The starting design was a 63-residue helical minibinder directed at an IPExxxVDY family protein from Apibacter (the target sequence may cover just one domain).

Target sequence: MSVLKTYSLDWEIDDPVFDFNLLGFKSYINKDYDFVFYLNKNCNLNFKRVNDQQIIEDGITYIFSIYRFFHEKTKQKIELISNISYPQPIYENDSFFDEIEKIKILIPEYKYFNYFLKSDFLLDEEFYIDLGNLKNIYKFSEINIDKIKIRNLENLILPT

Starting binder sequence: QKGDILSEAEVQAFKREMLALFQVARAEGGIDGVKEFYESMRPLFTDQEQRALEEVYQAALAR

Structure prediction before any mutation:
Amino acid sequence: MSVLKTYSLDWEIDDPVFDFNLLGFKSYINKDYDFVFYLNKNCNLNFKRVNDQQIIEDGITYIFSIYRFFHEKTKQKIELISNISYPQPIYENDSFFDEIEKIKILIPEYKYFNYFLKSDFLLDEEFYIDLGNLKNIYKFSEINIDKIKIRNLENLILPT
Amino acid sequence: QKGDILSEAEVQAFKREMLALFQVARAEGGIDGVKEFYESMRPLFTDQEQRALEEVYQAALAR
């Protein structure tokens, strides 16, 4: 009768549920705004820059760009996320000329990809065909999020 | 301003890069090319970058 309600309470307490689809892209386009411009133009999408994801490690704030497309007809959200942070200049010896730039990889298990697409719905076959026709993407793959450590999956909880 | 993450030097570097891209857009499509490039690119930037981009865009239109 009410067995389902009992199970849902247990699950909500112990582990977060990551229920989204993830694609990885390896693109020759290294600048995030150029890659998104390319996608918008060639796939008839309308990604826009939204608030950056920020990850703090050892006092350094690493910034990852996020672009969001909300499909008004279907009420569905797609997000494109940079896997490589913007370079952060670090001065280690109090010398102005000893600048060191640090980057962070958002999802280290899949560091090969420079971008991810996160979707809260199943992408249809036509969308995959459109991606397969793009010339400036060397490779794209569905990402099995079960292969990503939970601490790294938390990096994909994006700002609203 | 609140939320501004780029230094003045970084803003100037951004403006120089955008000016070069506007020059390419103008060579390919004239003034209409500049306008189309601006409208397509503007929503891909932060608020700080959009303000800097607007300045470069207005200068590119005046030429």

The binder sat against a target helix bearing Y33 and F37. Its M18, M41 and F45 rested on target Y33, its S40 and M41 on target F37, and its L44 lay among target Y33, V36, F37 and Y67. Around this hydrophobic patch, binder E17 and E49 formed salt bridges with target K31 and R49, respectively, and binder P43 made a backbone hydrogen bond with target R49.

All structures and effects described here are predictions from a model, with no experimental test behind them. Each candidate was compared with its parent sequence, the best design up to that point, and mutations always refer to the binder.

## Candidate 1: E17K/P43D

E17, in the first helix, paired with target K31 and hydrogen-bonded to target Y33, while P43, in the second, lay against target K48. The predicted effect of mutating both was strongly negative, and the binder could no longer be placed reliably. A lysine facing target K31 may have been repelled, or the proline's rigidity may have been missed.

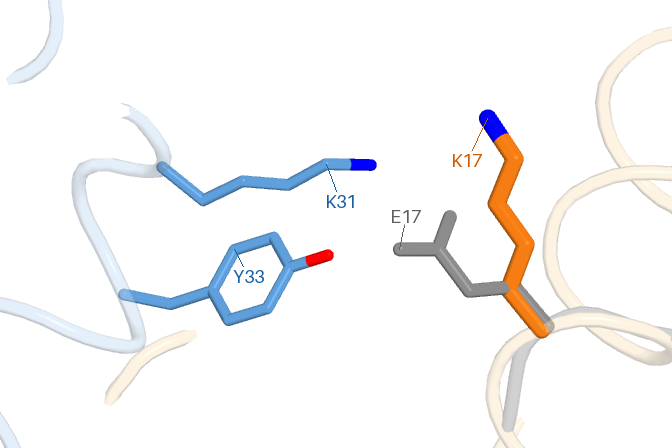
E17K overlaid on the parent's pose, with the old side chain gray, the new one orange, and target K31 and Y33 blue. In every panel, a dashed line is a polar contact in that particular model; only those that persist from model to model count as bonds in the text.

## Candidate 2: E17W/F45Y

Both original residues touched target Y33, E17 through a hydrogen bond and the loop residue F45 through packing. This pair had a large negative predicted effect, leaving no dependable binding mode. Tryptophan could not have kept the salt bridge to target K31, but its share of the loss could not be separated from the tyrosine's.

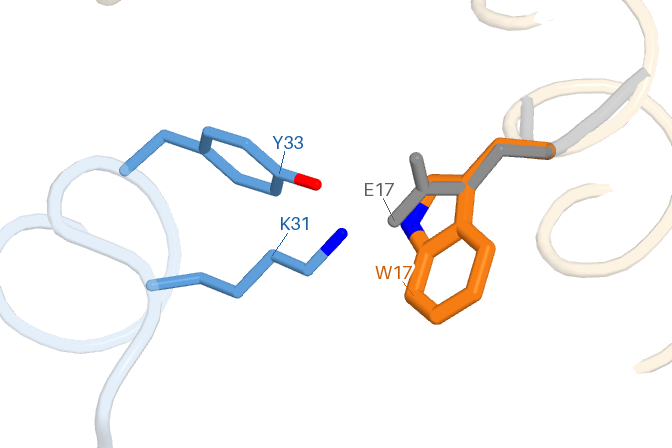
E17W overlaid on the parent's pose, beside target K31 and Y33.

## Candidate 3: P43E/F45W

Glutamate replaced the proline next to target K48, and tryptophan the phenylalanine on target Y33. The predicted effect was again strongly negative. With no trustworthy complex to inspect, one guess was that the larger ring did not fit, and another that the backbone near target R49 needed proline.

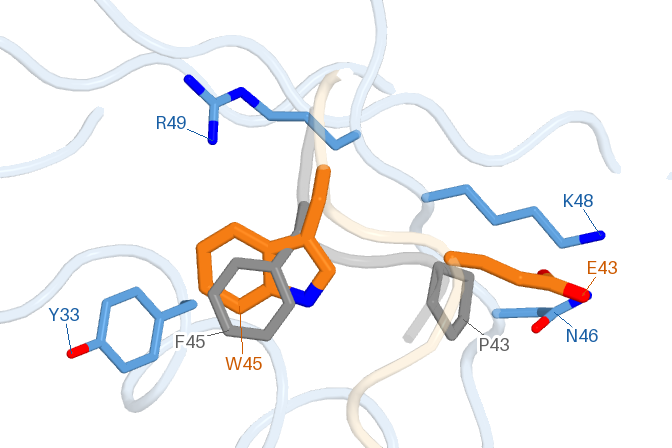
P43E and F45W overlaid on the parent's pose, with target Y33, N46, K48 and R49.

## Candidate 4: F45Y

This mutation added a hydroxyl to the ring that met target Y33. Its predicted effect was strongly negative, and the binder's placement became uncertain. The site probably lacked room or a hydrogen-bonding partner for the hydroxyl, so F45Y alone could have accounted for the result of candidate 2.

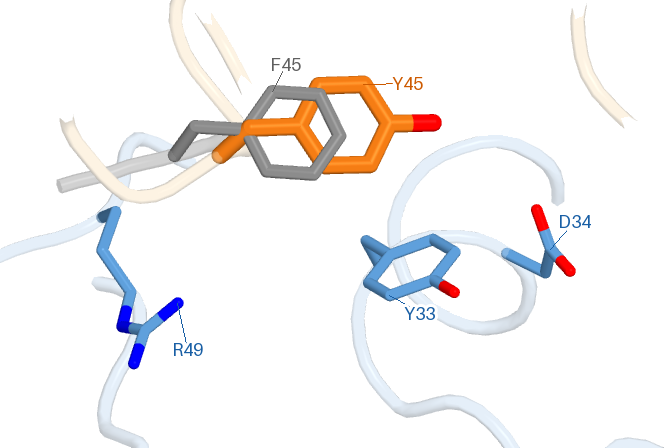
F45Y with target Y33, D34 and R49.

## Candidate 5: L44A/E49D

Here two side chains were shortened: L44, nestled among target Y33, V36, F37 and Y67, and E49, which reached from the third helix to target R49. A large negative effect was predicted, with no reliable docked arrangement. Alanine likely left the hydrophobic patch underfilled, although the shorter acid may also have strained the salt bridge.

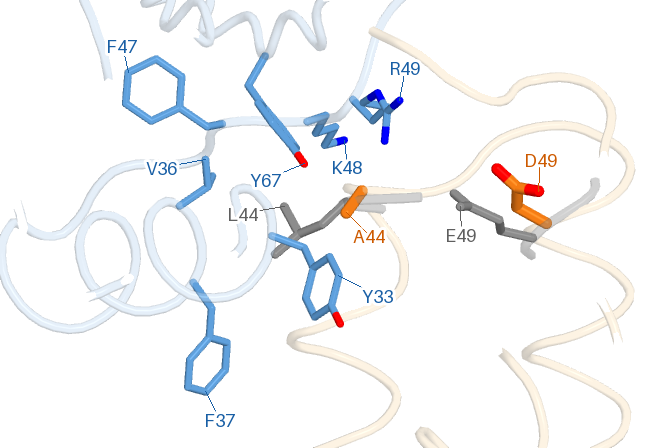
L44A and E49D overlaid on the parent's pose, near target Y33, V36, F37, R49 and Y67.

## Candidate 6: D4P

D4, in the N-terminal loop, had no consistent contact with the target. Changing it to proline had a positive predicted effect. P4 settled against target I63 and Y86, and binder Q1 now touched target R49 and V50 and hydrogen-bonded to the R49 backbone. A rigid, nonpolar residue plausibly helped the tail lie along this surface. The D4P variant became the parent sequence.

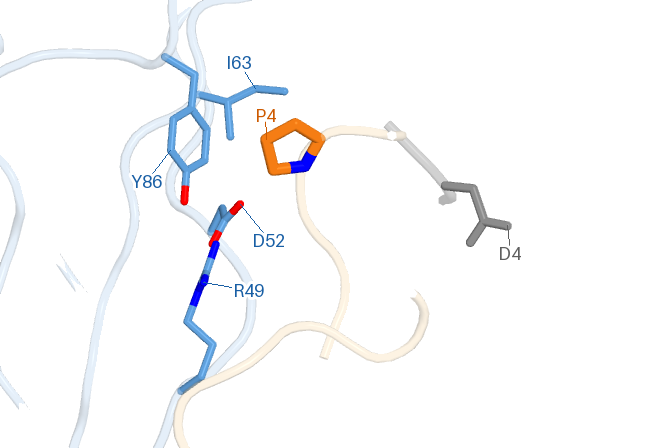
D4P near target R49, D52, I63 and Y86, with the old binder overlaid on the new pose.

## Candidate 7: P43E/L44F

In the new parent, P43 still met target K48 and R49, and L44 contacted target V36, F37 and Y67. The predicted effect of replacing both was strongly negative, and no convincing complex emerged. Phenylalanine may have been the wrong shape for the leucine's site, though P43E could equally have been responsible.

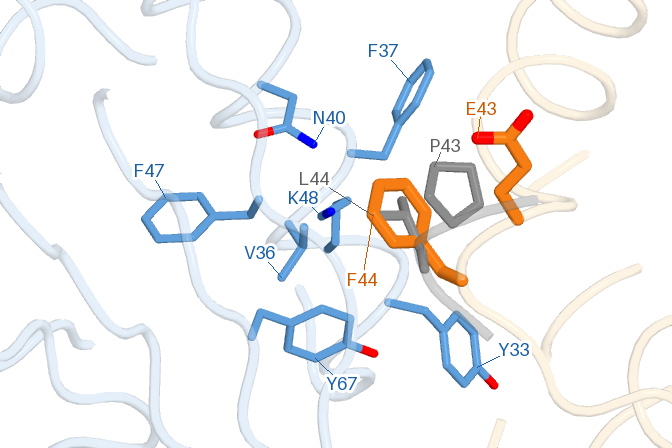
P43E and L44F among target Y33, V36, F37, K48 and Y67.

## Candidate 8: K2Q/L44Q

K2 used its backbone to hydrogen-bond with target N51 and D52, while L44 occupied the hydrophobic patch. This combination gave a large negative predicted effect and no well-defined placement. Backbone bonds can often survive a side-chain swap, so the likelier cause was a polar amide against target V36 and F37.

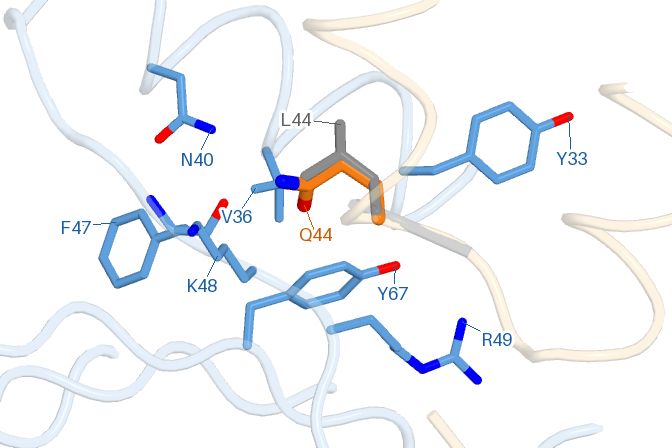
L44Q overlaid on the parent's pose, near target Y33, V36, N40 and Y67.

## Candidate 9: Q1R/L44P

Q1 lay along target R49 and V50, and L44 against target V36, F37 and Y67. The prediction was strongly negative, with the binding mode unresolved. Proline could have distorted the end of the second helix while removing leucine's packing, and arginine may have been repelled by target R49.

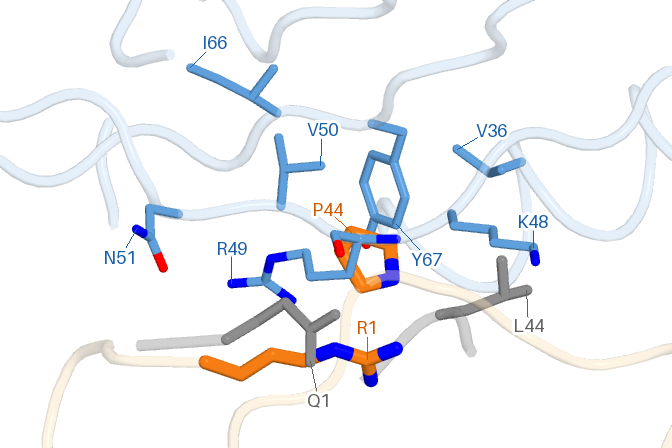
Q1R and L44P overlaid on the parent's pose, near target V36, R49, V50 and Y67.

## Candidate 10: Q1V/E17F

Hydrophobic residues replaced Q1, which bonded to the backbone of target R49, and E17, which engaged target K31 and Y33 but sat near the like-charged target D34. The predicted effect was negative. V1 still touched target R49 and V50, F17 leaned on target K31 and Y33, and binder L44 regained contact with Y33. The added packing apparently did not repay the lost polar bonds.

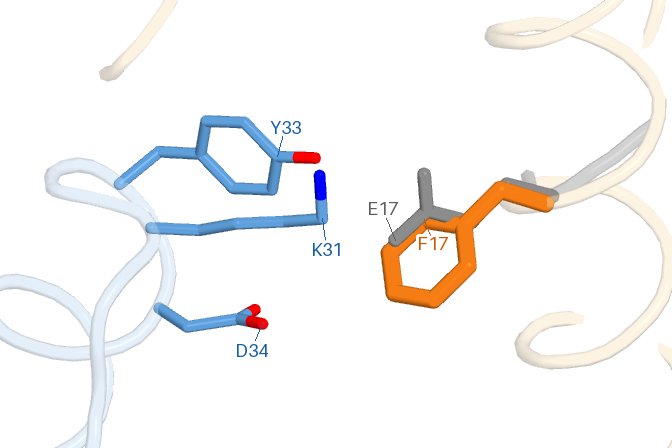
E17F with target K31, Y33 and D34.

## Candidate 11: K2L/P43W

Both original residues made backbone hydrogen bonds, K2 to target N51 and D52 and P43 to target R49. The pair's predicted effect was strongly negative. W43 kept the proline's contacts, but L2 merely rested against target N51, and binder M18 lost touch with target Y33. The binder may have shifted a little, though neither mutation could be singled out.

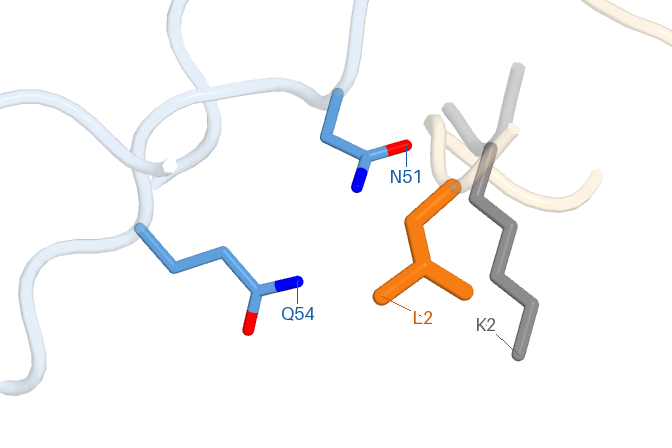
K2L beside target N51 and Q54.

## Candidate 12: E17V

The only residue changed was the glutamate bonded to target K31 and Y33. A large negative effect was predicted. V17 only grazed Y33, suggesting that in this parent a short, nonpolar side chain could not stand in for those polar interactions.

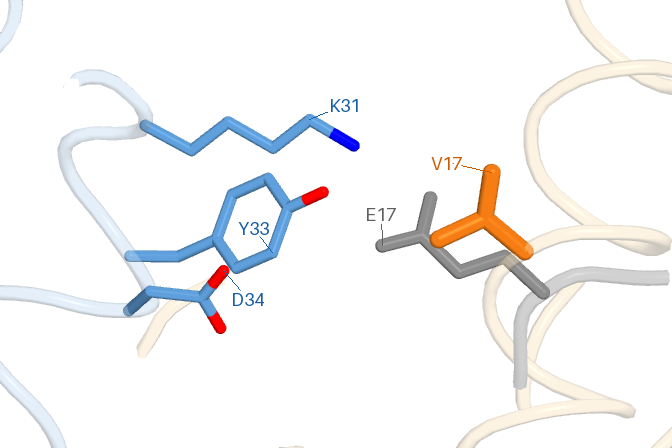
E17V with target K31, Y33 and D34.

## Candidate 13: G3P/E17P

Prolines replaced G3, which brushed target R49 and D52, and E17, the partner of target K31 and Y33. The predicted effect was negative. P3 made only glancing contact with target D52 and I63, P17 had no lasting partner, and binder Q1 came away from target R49 and V50. Those losses probably mattered, but the contacts did not explain why the penalty was milder than for E17V.

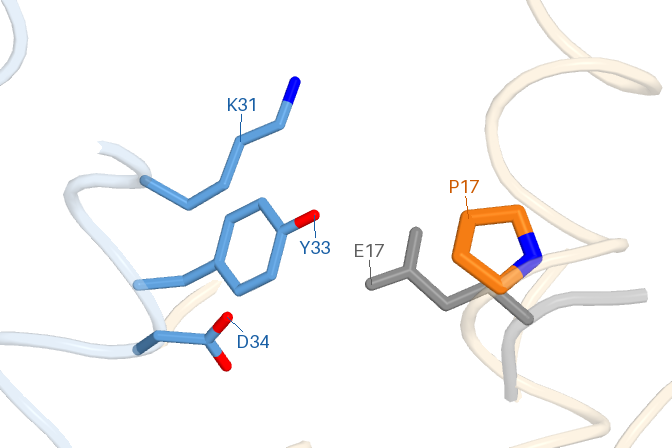
E17P with target K31, Y33 and D34.

## Candidate 14: F45P

Proline took the place of the phenylalanine resting on target Y33. This had a strongly negative predicted effect, and no credible placement remained. Proline likely reached less far toward the tyrosine and constrained the loop after the second helix.

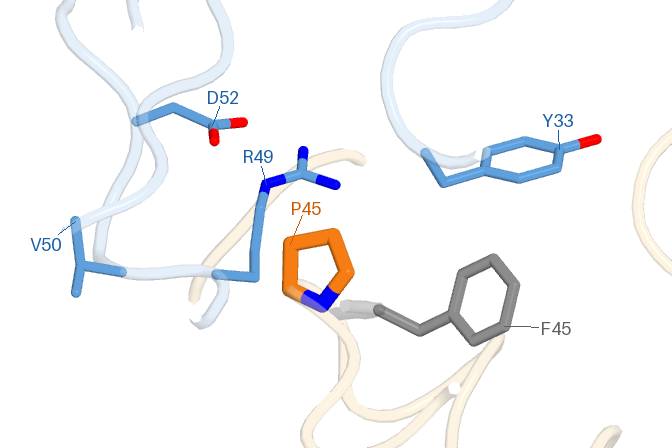
F45P overlaid on the parent's pose, with target Y33, R49, V50 and D52.

## Candidate 15: P4M/F45L

P4 sat on target I63 and Y86, and F45 on target Y33. Together, these mutations had a strongly positive predicted effect. M4 contacted target Y86 and Q88, L45 stayed on target Y33, and binder F14 joined it there. Meanwhile, binder Q1 lost its contact with target V50, binder K2 its hydrogen bond to target N51, and binder E17 its salt bridge to target K31.

The smaller leucine may have let the binder close more snugly around Y33, but neither mutation was tried alone. Both were carried into the new parent sequence.

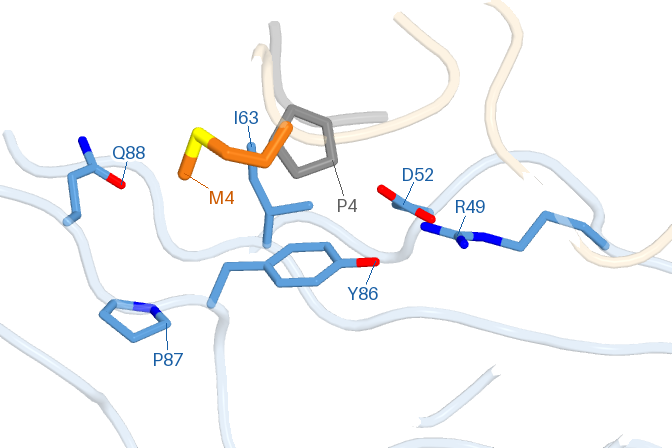
P4M near target I63, Y86, P87 and Q88.

## Candidate 16: L44Y/T46D

L44 packed against target V36, F37 and Y67, with a backbone hydrogen bond to Y67, while the loop residue T46 skimmed target R49. The predicted effect was strongly negative. The binder was modelled in a different position, with Y44 at target Y112, F113 and K139, and D46 at target Y138. The move suggested that the original site no longer fitted, perhaps because tyrosine was too bulky.

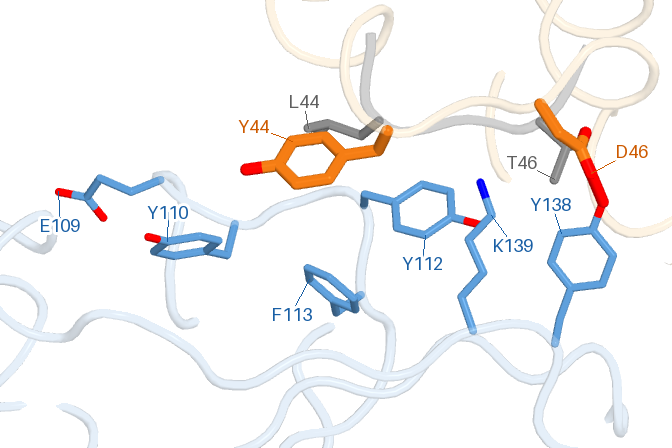
L44Y and T46D near target Y112, F113, Y138 and K139, with the old binder overlaid on the new pose.

## Candidate 17: E17K

By now E17 touched and hydrogen-bonded to target Y33 and lay near target D34, without its earlier salt bridge. Reversing its charge was roughly neutral in the prediction, and the parent sequence was kept. K17 formed a salt bridge with D34, which plausibly offset the lost interactions with Y33.

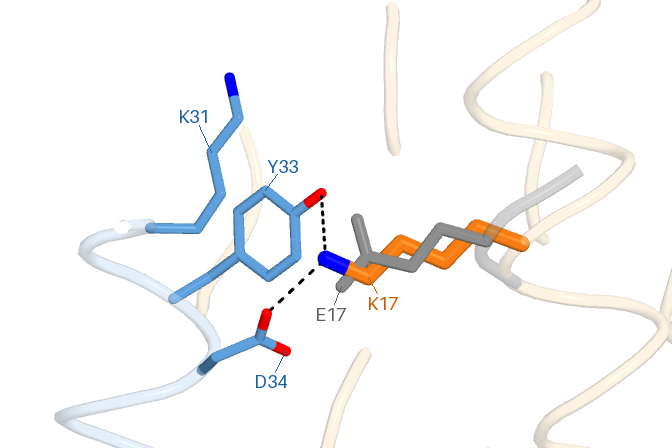
E17K with target K31, Y33 and D34.

## Candidate 18: Q1P/M4P

Q1 made only faint contact with target N51, and M4 lay on target Y86 and Q88. Putting proline at both positions had a positive predicted effect, and this became the parent sequence. P1 packed against target R49 and V50, and P4 returned to target I63 and Y86, perhaps giving a stiffer, better-seated tail. Since methionine proved dispensable, F45L looked the likelier source of the gain in candidate 15.

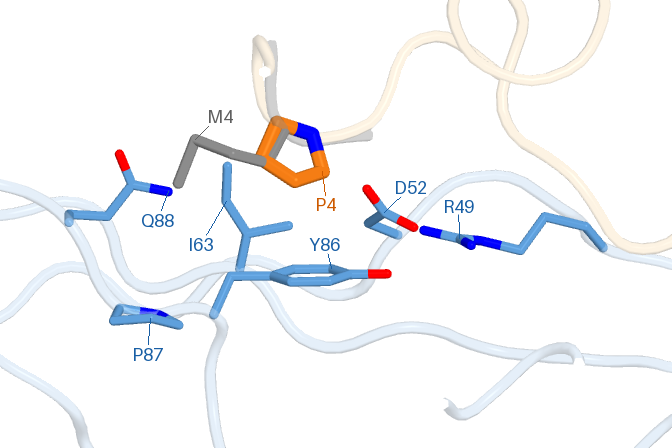
M4P near target I63, Y86, P87 and Q88.

## Candidate 19: V11L

V11, in the first helix, had no persistent partner on the target. The predicted effect of leucine was essentially neutral, and the mutation was not kept. L11 also stayed clear of the target, which probably explained the indifference.

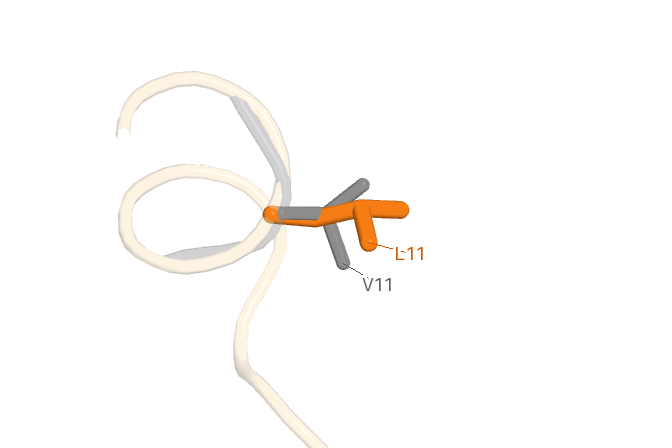
V11L, with no target residue close enough to be drawn.

## The best design and what the target favored

Candidate 18 was the best overall. It carried Q1P/D4P/F45L relative to the start, with a strongly positive combined predicted effect and a confidently modelled interface.

Final binder sequence: PKGPILSEAEVQAFKREMLALFQVARAEGGIDGVKEFYESMRPLLTDQEQRALEEVYQAALAR

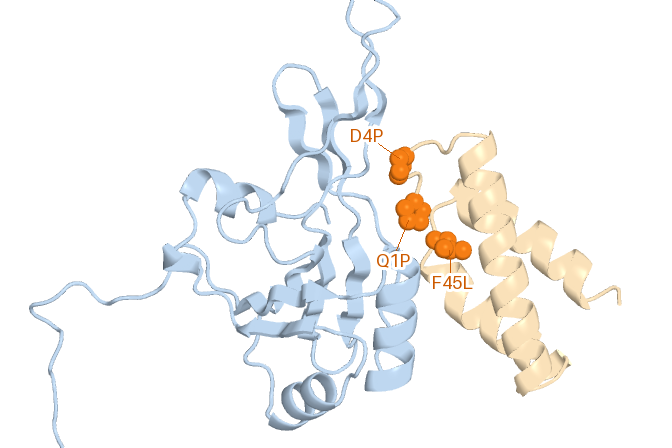
The final complex, with the target pale blue, the binder pale orange, and side chains that differ from the start as orange spheres.

The predictions favored a close hydrophobic fit around target Y33 and F37. Binder F14, M18, M41 and L45 surrounded the tyrosine, while the binder's own F37, with S40, M41 and L44, covered the phenylalanine. Leucine was preferred at binder position 45, where tyrosine and proline were each very costly alone and tryptophan fared poorly in a pair. The predictions also favored keeping binder L44, against target V36 and Y67, and binder P43, beside target K48 and R49. Every candidate that changed either fell sharply, although each carried two mutations.

At the edges, the predictions favored prolines at binder positions 1 and 4, lying on target R49 and V50 and on target I63 and Y86, respectively. Binder position 17 did best with a long, charged side chain: glutamate or, in a parent carrying L45, lysine. The changes to avoid were nonpolar residues at 17, larger rings or proline at 45, and small, polar, aromatic or proline replacements for L44.